A helical protein surface that mixes leucines and aromatic rings with arginines and glutamates poses an awkward chemical problem. A binder has to cover the greasy parts closely without burying a polar group that has no partner. The surface in this case belonged to a DNA-binding MarR family transcriptional regulator from Actinomycetes, and the binder was a 64-residue miniprotein with two helices. Every structure and outcome described here was computed, and none rests on a binding measurement.

Target sequence: MSPATSSSPSPRIELPSPLEHRWQALRLFEARVRERLEVALEPHDLTYSEYAALAALHYSDDGGHLRQQFLAESIPINQSSLSRMVDRLERNGLTERYHCADDRRGVYTQITEQGRAKVAEARESYLAALREALAEEPDDGVRAGIVALLNG

Starting binder: PMSDEEFLKAIDERFSRAVKKLLKFLDENGDKGNPKAVWLGAVEFQVELHDLIERFERYIRESQ

Predicted complex (target, then binder):
């Protein structure tokens, strides 16, 4: 059991309700943005994390490859999921991996032409969904609550 | 030590700045813009949003 975490945050109502509402609002917003991106990428057979990895490679200054450690740092995803994602990208022919002789510890991931085509195919769907998620009025309570707390 | 109001204001300012920056990139760079710049802006936004949520969690955990 989490040692005192739930019971710690549950000491008498010391935390103000507006703080908890604002925190929940940001979490709900993040989840909604991610969900919209996942939905928009599904017809392209990509998850958000897969698109993010391919885009990071596609737009890299090093000709479409990155050391896997840097790839993990460049994408806002769970590190434990990275290996499975890279494996799937490889199985689908979208990336390849190799070792560089100049980097004794480095495993590199290189985007393929098929991977670049996939980024180009999905790019408009991704950007449209992101724009809509950011430009939408927040679901009623979330953004409005944040604004009200700041003005209250 | 930061008050709750000061903390919320700081969070909102960072959040608003991040959203505005990305929306500006998307508006100026839609179909015809620099796709690398738009992508980097989207990554910056996602990283910033994650950081804001973590800062909130720490603040709530540490405040009385």
């Amino acid at each position: 059991m989490s040692p005192a975490t739930s019971s710690s945050p549950s000491p008498r109502i010391e935390l103000p309700s507006p703080l908890e509402h604002r925190w929940q609002a940001l979490r709900l917003f993040e989840a909604r943005v991610r969900e919209r991106l996942e939905v928009a990428l599904e017809p392209h057979d990509l998850t958000y994390s897969e698109y993010a990895a391919l885009a990071a490679l596609h737009y890299s200054d090093d000709g479409g490859h990155l050391r896997q450690q840097f790839l993990a740092e460049s994408i806002p995803i769970n590190q434990s999921s990275l290996s499975r994602m890279v494996d799937r990208l490889e199985r689908n022919g979208l990336t390849e991996r190799y070792h560089c002789a100049d980097d004794r510890r480095g495993v590199y991931t290189q985007i393929t032409e098929q991977g670049r085509a996939k980024v180009a195919e999905a790019r408009e769907s991704y950007l449209a969904a992101l724009r809509e998620a950011l430009a939408e009025e927040p679901d009623d309570g979330v953004r409005a609550g944040i604004v009200a707390l700041l003005n209250g | 030590p930061m008050s709750d109001e000061e903390f919320l204001k700081a969070i909102d300012e960072r959040f608003s700045r991040a959203v505005k920056k990305l929306l500006k990139f998307l508006d100026e760079n839609g179909d015809k813009g620099n796709p690398k710049a738009v992508w980097l802006g989207a990554v910056e936004f996602q990283v910033e949003l994650h950081d804001l949520i973590e800062r909130f969690e720490r603040y709530i955990r540490e405040s009385q």

In the starting model, the binder's first helix ran from the target's Leu19 to its Leu130, Arg131 and Leu134. The second helix came back from the target's Tyr59 and Tyr126, past Phe29, to Trp23. Each candidate was made from the current lead, at first the starting binder, and compared with it. Swaps always refer to binder residues.

Carrying Ala42→Phe, the binder was predicted to be weaker than the current lead. The alanine had rested against the target's Tyr126, and the ring reached further, to Val33, Leu37, Tyr48 and Leu130. Along the same helix, however, the binder's Leu49 lost the target's Phe29 and its Ile53 lost the target's Arg27. The ring may have won its contacts by disturbing the helix's seating.

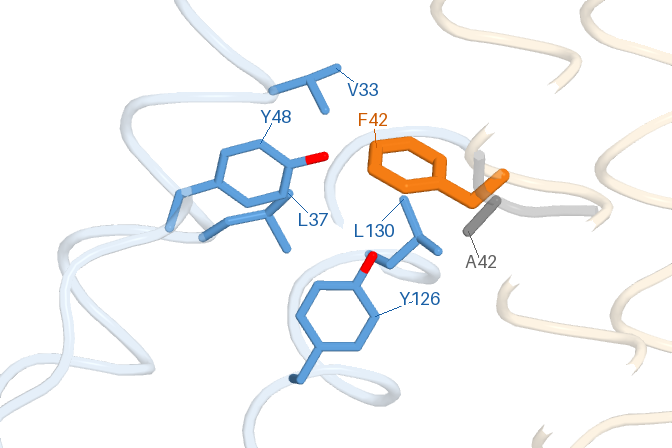
Ala42→Phe beside the target's Val33, Leu37, Tyr48, Tyr126 and Leu130, with the old side chain gray, the new one orange and target residues blue. The close-ups each come from a single predicted structure, whose polar contacts are dashed; the text counts only contacts that most of the models share.

The Glu57→Ala variant's modelled grip on the target was looser than before. The glutamate had lain against the target's Trp23, which alanine hardly reached, and the salt bridge from the binder's Asp27 to the target's Arg131 also disappeared. Even a charged side chain has methylene groups that can cover a ring, and losing them probably outweighed small gains elsewhere.

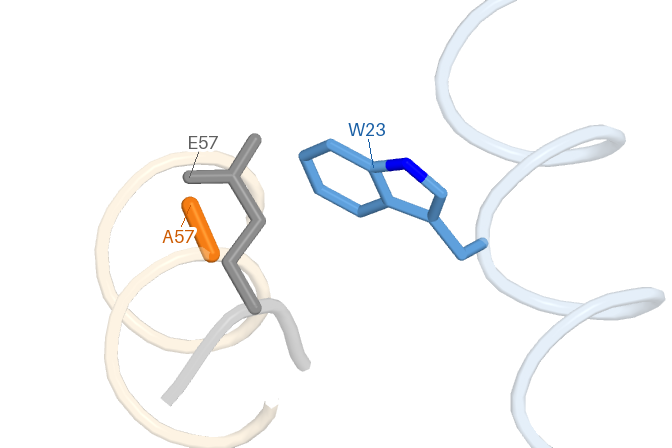
Glu57→Ala next to the target's Trp23.

For Asp4→Leu + Trp39→Leu, the predicted interface was far worse than the current lead's. The binder could no longer be placed reliably. Its Asp4 had touched only the target's Leu19, whereas its Trp39 had nestled among Tyr51, Ala52, Ala55, Tyr59 and Tyr126. Losing the broad indole ring was the likelier cause, although the swaps were not tested apart.

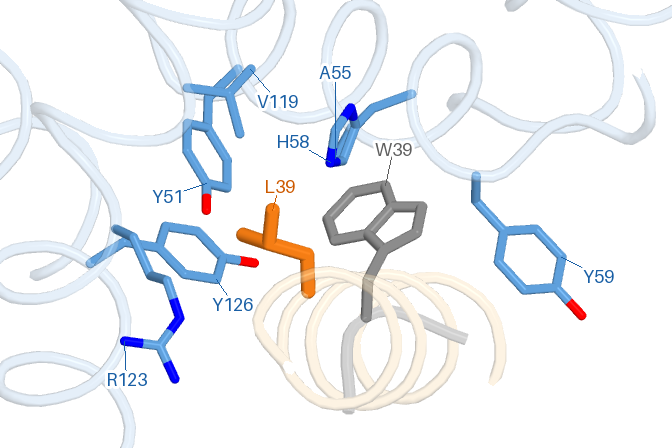
Trp39→Leu among target residues including Tyr51, Ala55, Tyr59 and Tyr126.

The Val43→Tyr mutant looked like a wash in the prediction. Valine had only grazed the target's Ser74, while tyrosine leaned on it and hydrogen-bonded to its backbone. Meanwhile the binder's Phe56 lost touch with the target's Leu26. A hydrogen bond at an interface's edge often earns little, because it replaces one with water.

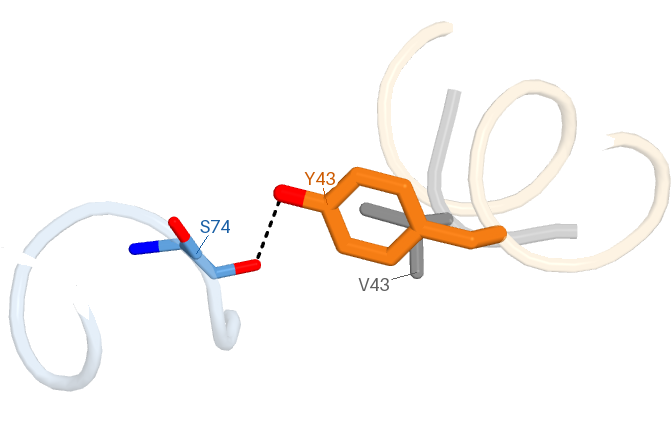
Val43→Tyr beside the target's Ser74.

Against the target, the Asp4→Glu form was predicted to perform worse than the current lead. Both acids touched the target's Leu19 and nothing else changed, so the contacts did not explain the decline.

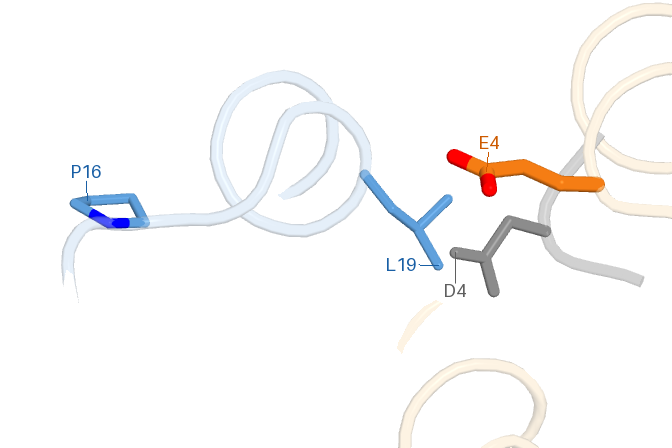
Asp4→Glu near the target's Pro16 and Leu19.

With Leu8→Arg + Pro35→Lys, the binder was probably far weaker, according to the model. No dependable arrangement of the complex emerged. The leucine had sat against the target's Leu19 and Arg22, and the proline against its Tyr59 and Arg123. Each swap put a positive charge where a nonpolar group had met an arginine, so either or both could have been responsible.

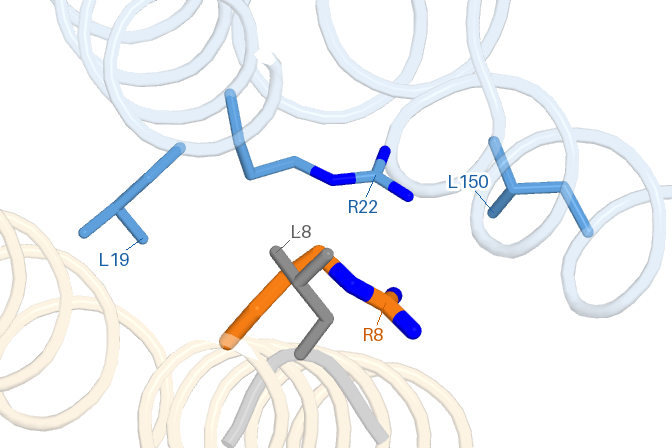
Leu8→Arg with the target's Leu19, Arg22 and Leu150.

The Lys36→Phe variant's predicted hold was far looser than before. The model failed to settle on a binding position. The lysine had lain along the target's Tyr59, hydrogen-bonded to that residue's backbone and formed a salt bridge with Asp61. Phenylalanine could supply neither polar interaction, which suggested that this spot needed the charged tip as well as the carbon chain.

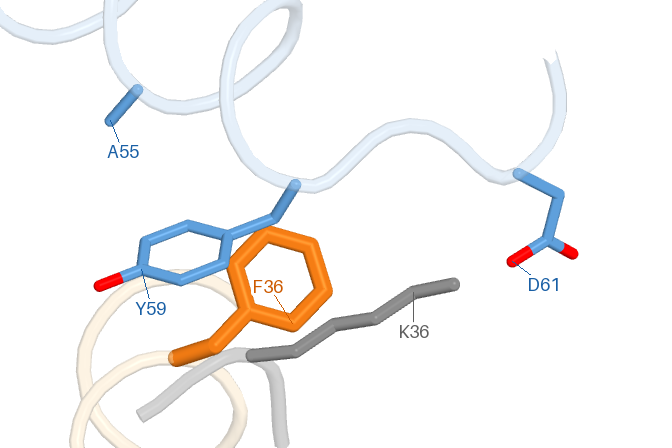
Lys36→Phe beside the target's Ala55, Tyr59 and Asp61.

For Leu23→Gln, the computed interface was far better than the current lead's. Glutamine kept the leucine's contact with the target's Leu134 and added a hydrogen bond to that residue's backbone. Its amide plausibly satisfied an exposed backbone group while its stem still covered the side chain. The backbone of the binder's Leu26 also bonded to the target's Arg131, but that bond had appeared with Ala42→Phe and Val43→Tyr without an overall gain. This candidate became the current lead.

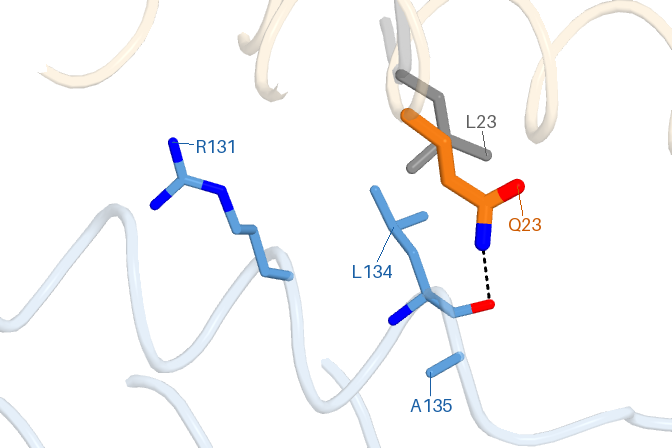
Leu23→Gln with the target's Arg131, Leu134 and Ala135.

In the model, the Ile11→Leu + Trp39→Tyr mutant looked like a large step backward. Binder position 11 stayed at the fringe of the interface with either residue. Tyr39 kept the target's Ala55 and Tyr59 and picked up Ala56, but gave up Tyr51, Ala52 and Tyr126, and several first-helix contacts faded too. The smaller ring seemed unable to span the pocket, though the swap at 11 could have contributed.

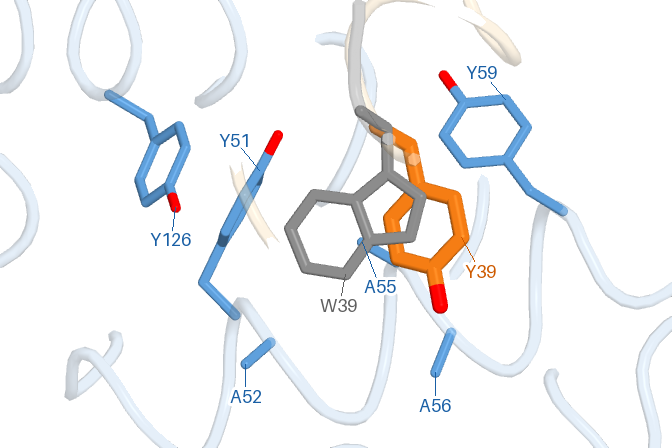
Trp39→Tyr among the target's Tyr51, Ala52, Ala55, Ala56, Tyr59 and Tyr126.

The Leu22→Asp form was predicted to perform far worse than the current lead. Its placement on the target became uncertain. The leucine had fitted against the target's Leu130 and Leu134, where a carboxylate would presumably shed its water and find no partner in return.

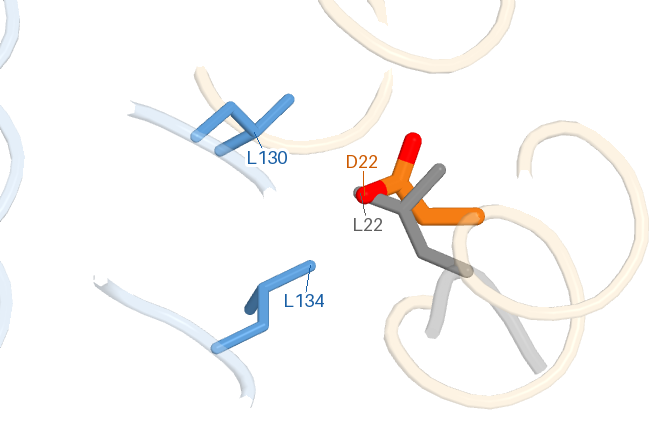
Leu22→Asp facing the target's Leu130 and Leu134.

Carrying Asp4→Glu + Leu26→Phe, the binder was expected to be far weaker than the current lead. Glu4 still touched the target's Leu19. Phe26 kept the target's Leu130 and Arg131 and reached Leu134, but lost the backbone hydrogen bond to Arg131. The whole binder shifted, separating its Gln23 from the target's Leu134 and its Trp39 from Tyr126. A rigid ring acting as a wedge would fit this picture, but Asp4→Glu had already been unfavorable alone and could have shared the blame.

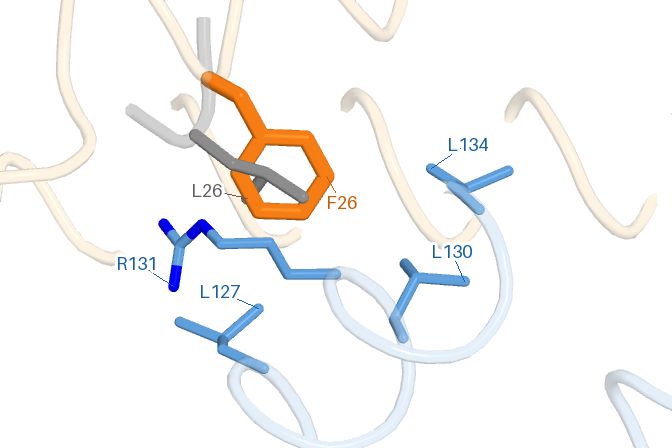
Leu26→Phe with the target's Leu127, Leu130, Arg131 and Leu134.

The Leu26→Met variant's predicted grip was no tighter or looser than before. Methionine preserved the contacts with the target's Leu130 and Arg131, including the backbone hydrogen bond, and also reached Leu127. A flexible chain of about leucine's volume apparently served equally well, and the lead kept its leucine.

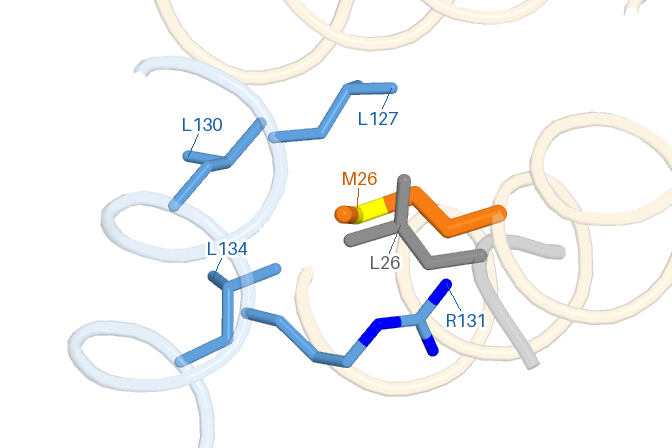
Leu26→Met with the target's Leu127, Leu130, Arg131 and Leu134.

For Leu26→Ala, the modelled interface was far worse than the current lead's. No trustworthy binding geometry was found. Alanine had the same backbone to offer the target's Arg131, so the likely loss was the side chain that filled the space beside Leu130. Together, the swaps here pointed to a need for medium-sized hydrophobic bulk.

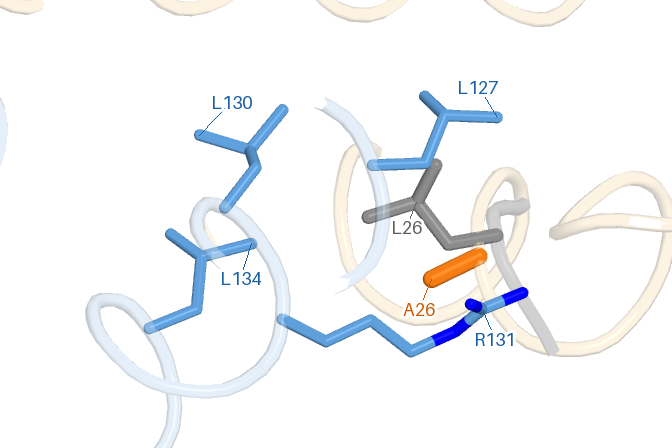
Leu26→Ala laid onto the earlier design's pose, with the target's Leu127, Leu130, Arg131 and Leu134.

The Gln46→Phe mutant looked like an improvement in the prediction. It traded a hydrogen bond to the target's Tyr48 for nonpolar contact with Val33, Leu37, Tyr48 and Leu130, while the binder's Ala42 drew away from the target's Tyr126. A phenylalanine at binder position 42 had reached this same patch and fared worse, so position 46, one helical turn along, probably offered a better angle of approach. This candidate became the current lead.

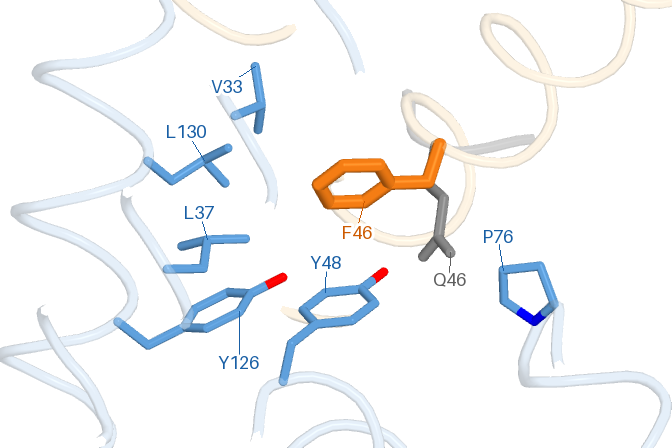
Gln46→Phe among target residues including Val33, Leu37, Tyr48 and Leu130.

Against the target, the Phe7→Val + Ala42→Ile form was predicted to perform better than the current lead. Val7 settled against the target's Leu19, which the phenylalanine had only brushed, and Ile42 closed the gap to the target's Tyr126 and Leu130. The binder's Val19 gained the target's Leu134, while its Leu22, Pro35 and Val38 lost Leu130, Arg123 and Leu127, respectively. Both branched side chains seemed to fit their spaces, but neither could be credited alone. The pair was carried into the new lead.

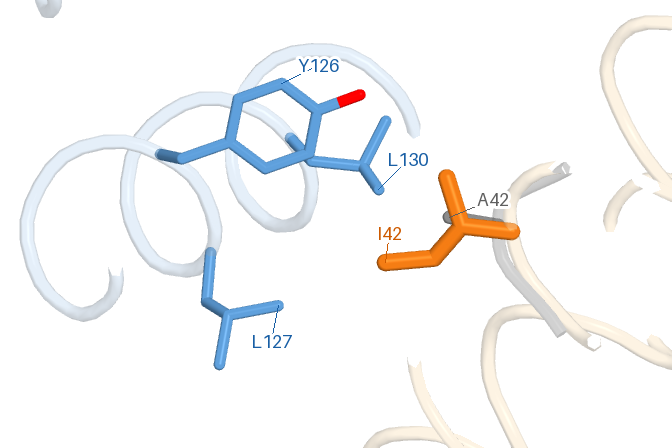
Ala42→Ile with the target's Tyr126, Leu127 and Leu130.

Carrying Asp4→Glu, this newer lead was probably no different in predicted strength. Either acid again touched the target's Leu19. The same swap had hurt the starting binder, so its effect may have depended on the surrounding sequence, in a way the contacts did not reveal.

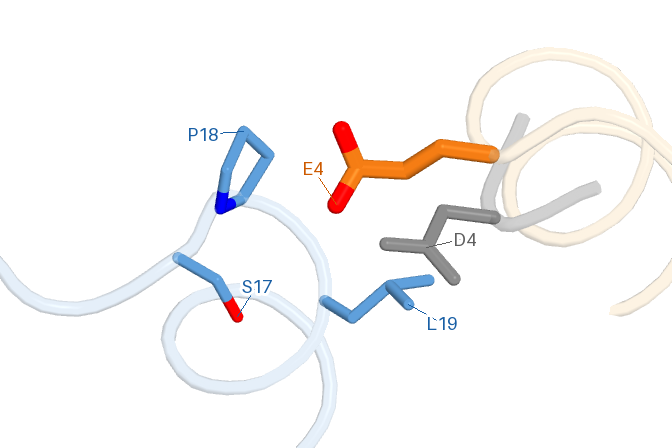
Asp4→Glu near the target's Ser17, Pro18 and Leu19.

The Asp27→Asn variant's computed hold was about as tight as before. The salt bridge to the target's Arg131 gave way to a glancing contact. Exposed ion pairs compete with water, which may be why this one could be spared, although the lead retained it.

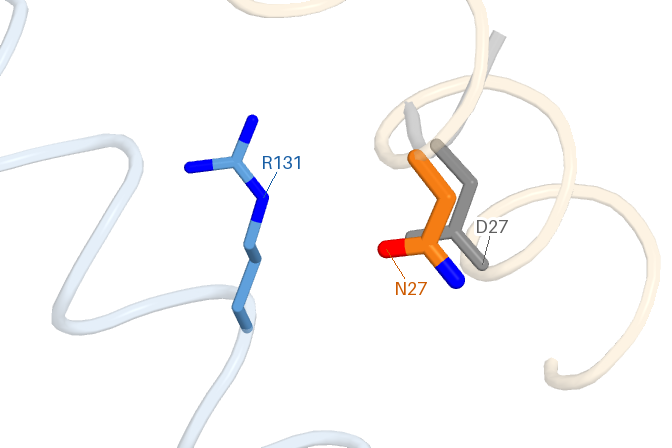
Asp27→Asn beside the target's Arg131.

For Val7→Pro, the predicted interface was worse than the current lead's. Proline made no lasting contact where valine had met the target's Leu19, and the binder's Val19 lost the target's Leu134. Lacking a backbone amide hydrogen, proline may also have distorted the start of the first helix.

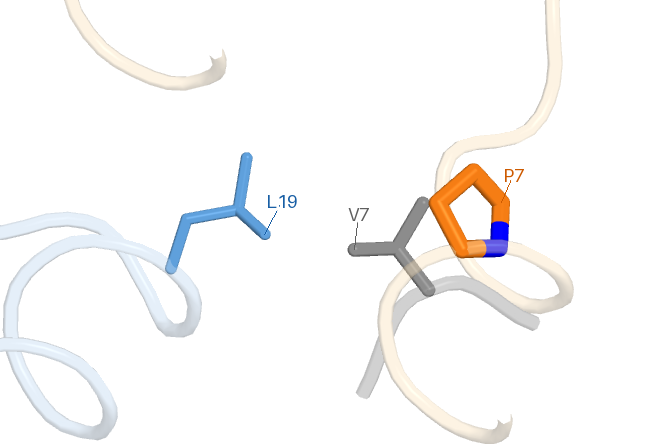
Val7→Pro near the target's Leu19.

The Asp4→Asn mutant looked like a wash in the model. Asparagine touched the target's Leu19 just as aspartate had, suggesting that the negative charge mattered little there. The current lead stayed as it was.

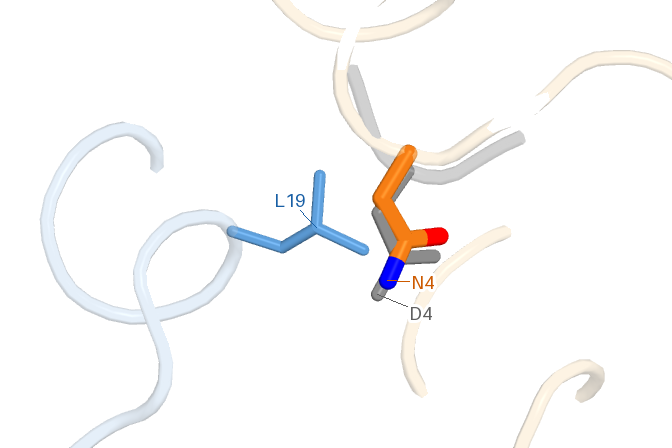
Asp4→Asn next to the target's Leu19.

The best design overall carried Phe7→Val + Leu23→Gln + Ala42→Ile + Gln46→Phe. It was predicted to bind far better than the starting binder, and its interface was modelled with confidence.

Final binder: PMSDEEVLKAIDERFSRAVKKLQKFLDENGDKGNPKAVWLGIVEFFVELHDLIERFERYIRESQ

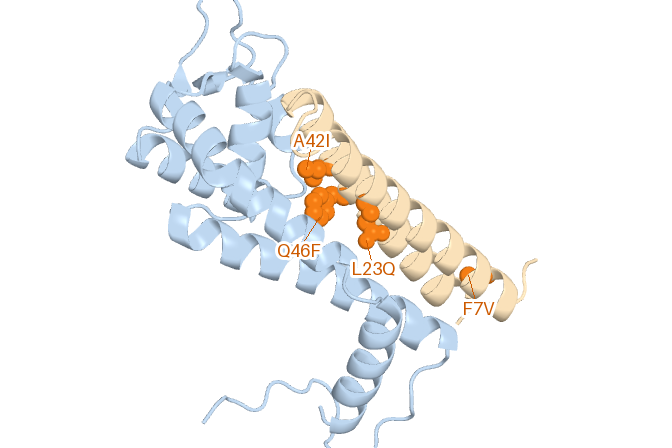
The whole final complex, with the target pale blue, the binder pale orange and the side chains that differ from the start as orange spheres.

For this target, the predictions favored hydrophobic side chains of well-matched size, flanked by polar groups that reach the target's backbone. On the binder's first helix, that meant leucine at 22 against the target's Leu134, leucine or methionine at 26 against Leu130 and Arg131, and glutamine at 23 to bond with the backbone of Leu134. On the second helix, it meant lysine at 36 for the target's Tyr59 and Asp61, tryptophan at 39 for the pocket lined by Tyr51, Tyr59 and Tyr126, and phenylalanine at 46 near Val33, the neighbor it retained in the final model. Isoleucine at 42 and valine at 7 were favored as a pair, and glutamate did better than alanine at 57, beside the target's Trp23. The binder's Phe15, Leu49, Ile53, Phe56 and Ile60 covered the target's stretch from Leu19 to Glu30 but were never varied.

The predictions were indifferent to removing the charge at binder position 4 or 27 and to placing tyrosine at 43. They argued against an acid at 22, alanine at 26, phenylalanine at 36 or 42, and proline at 7. On the weaker evidence of paired swaps, they also discouraged a smaller residue at 39, a ring at 26, and positive charges at 8 and 35.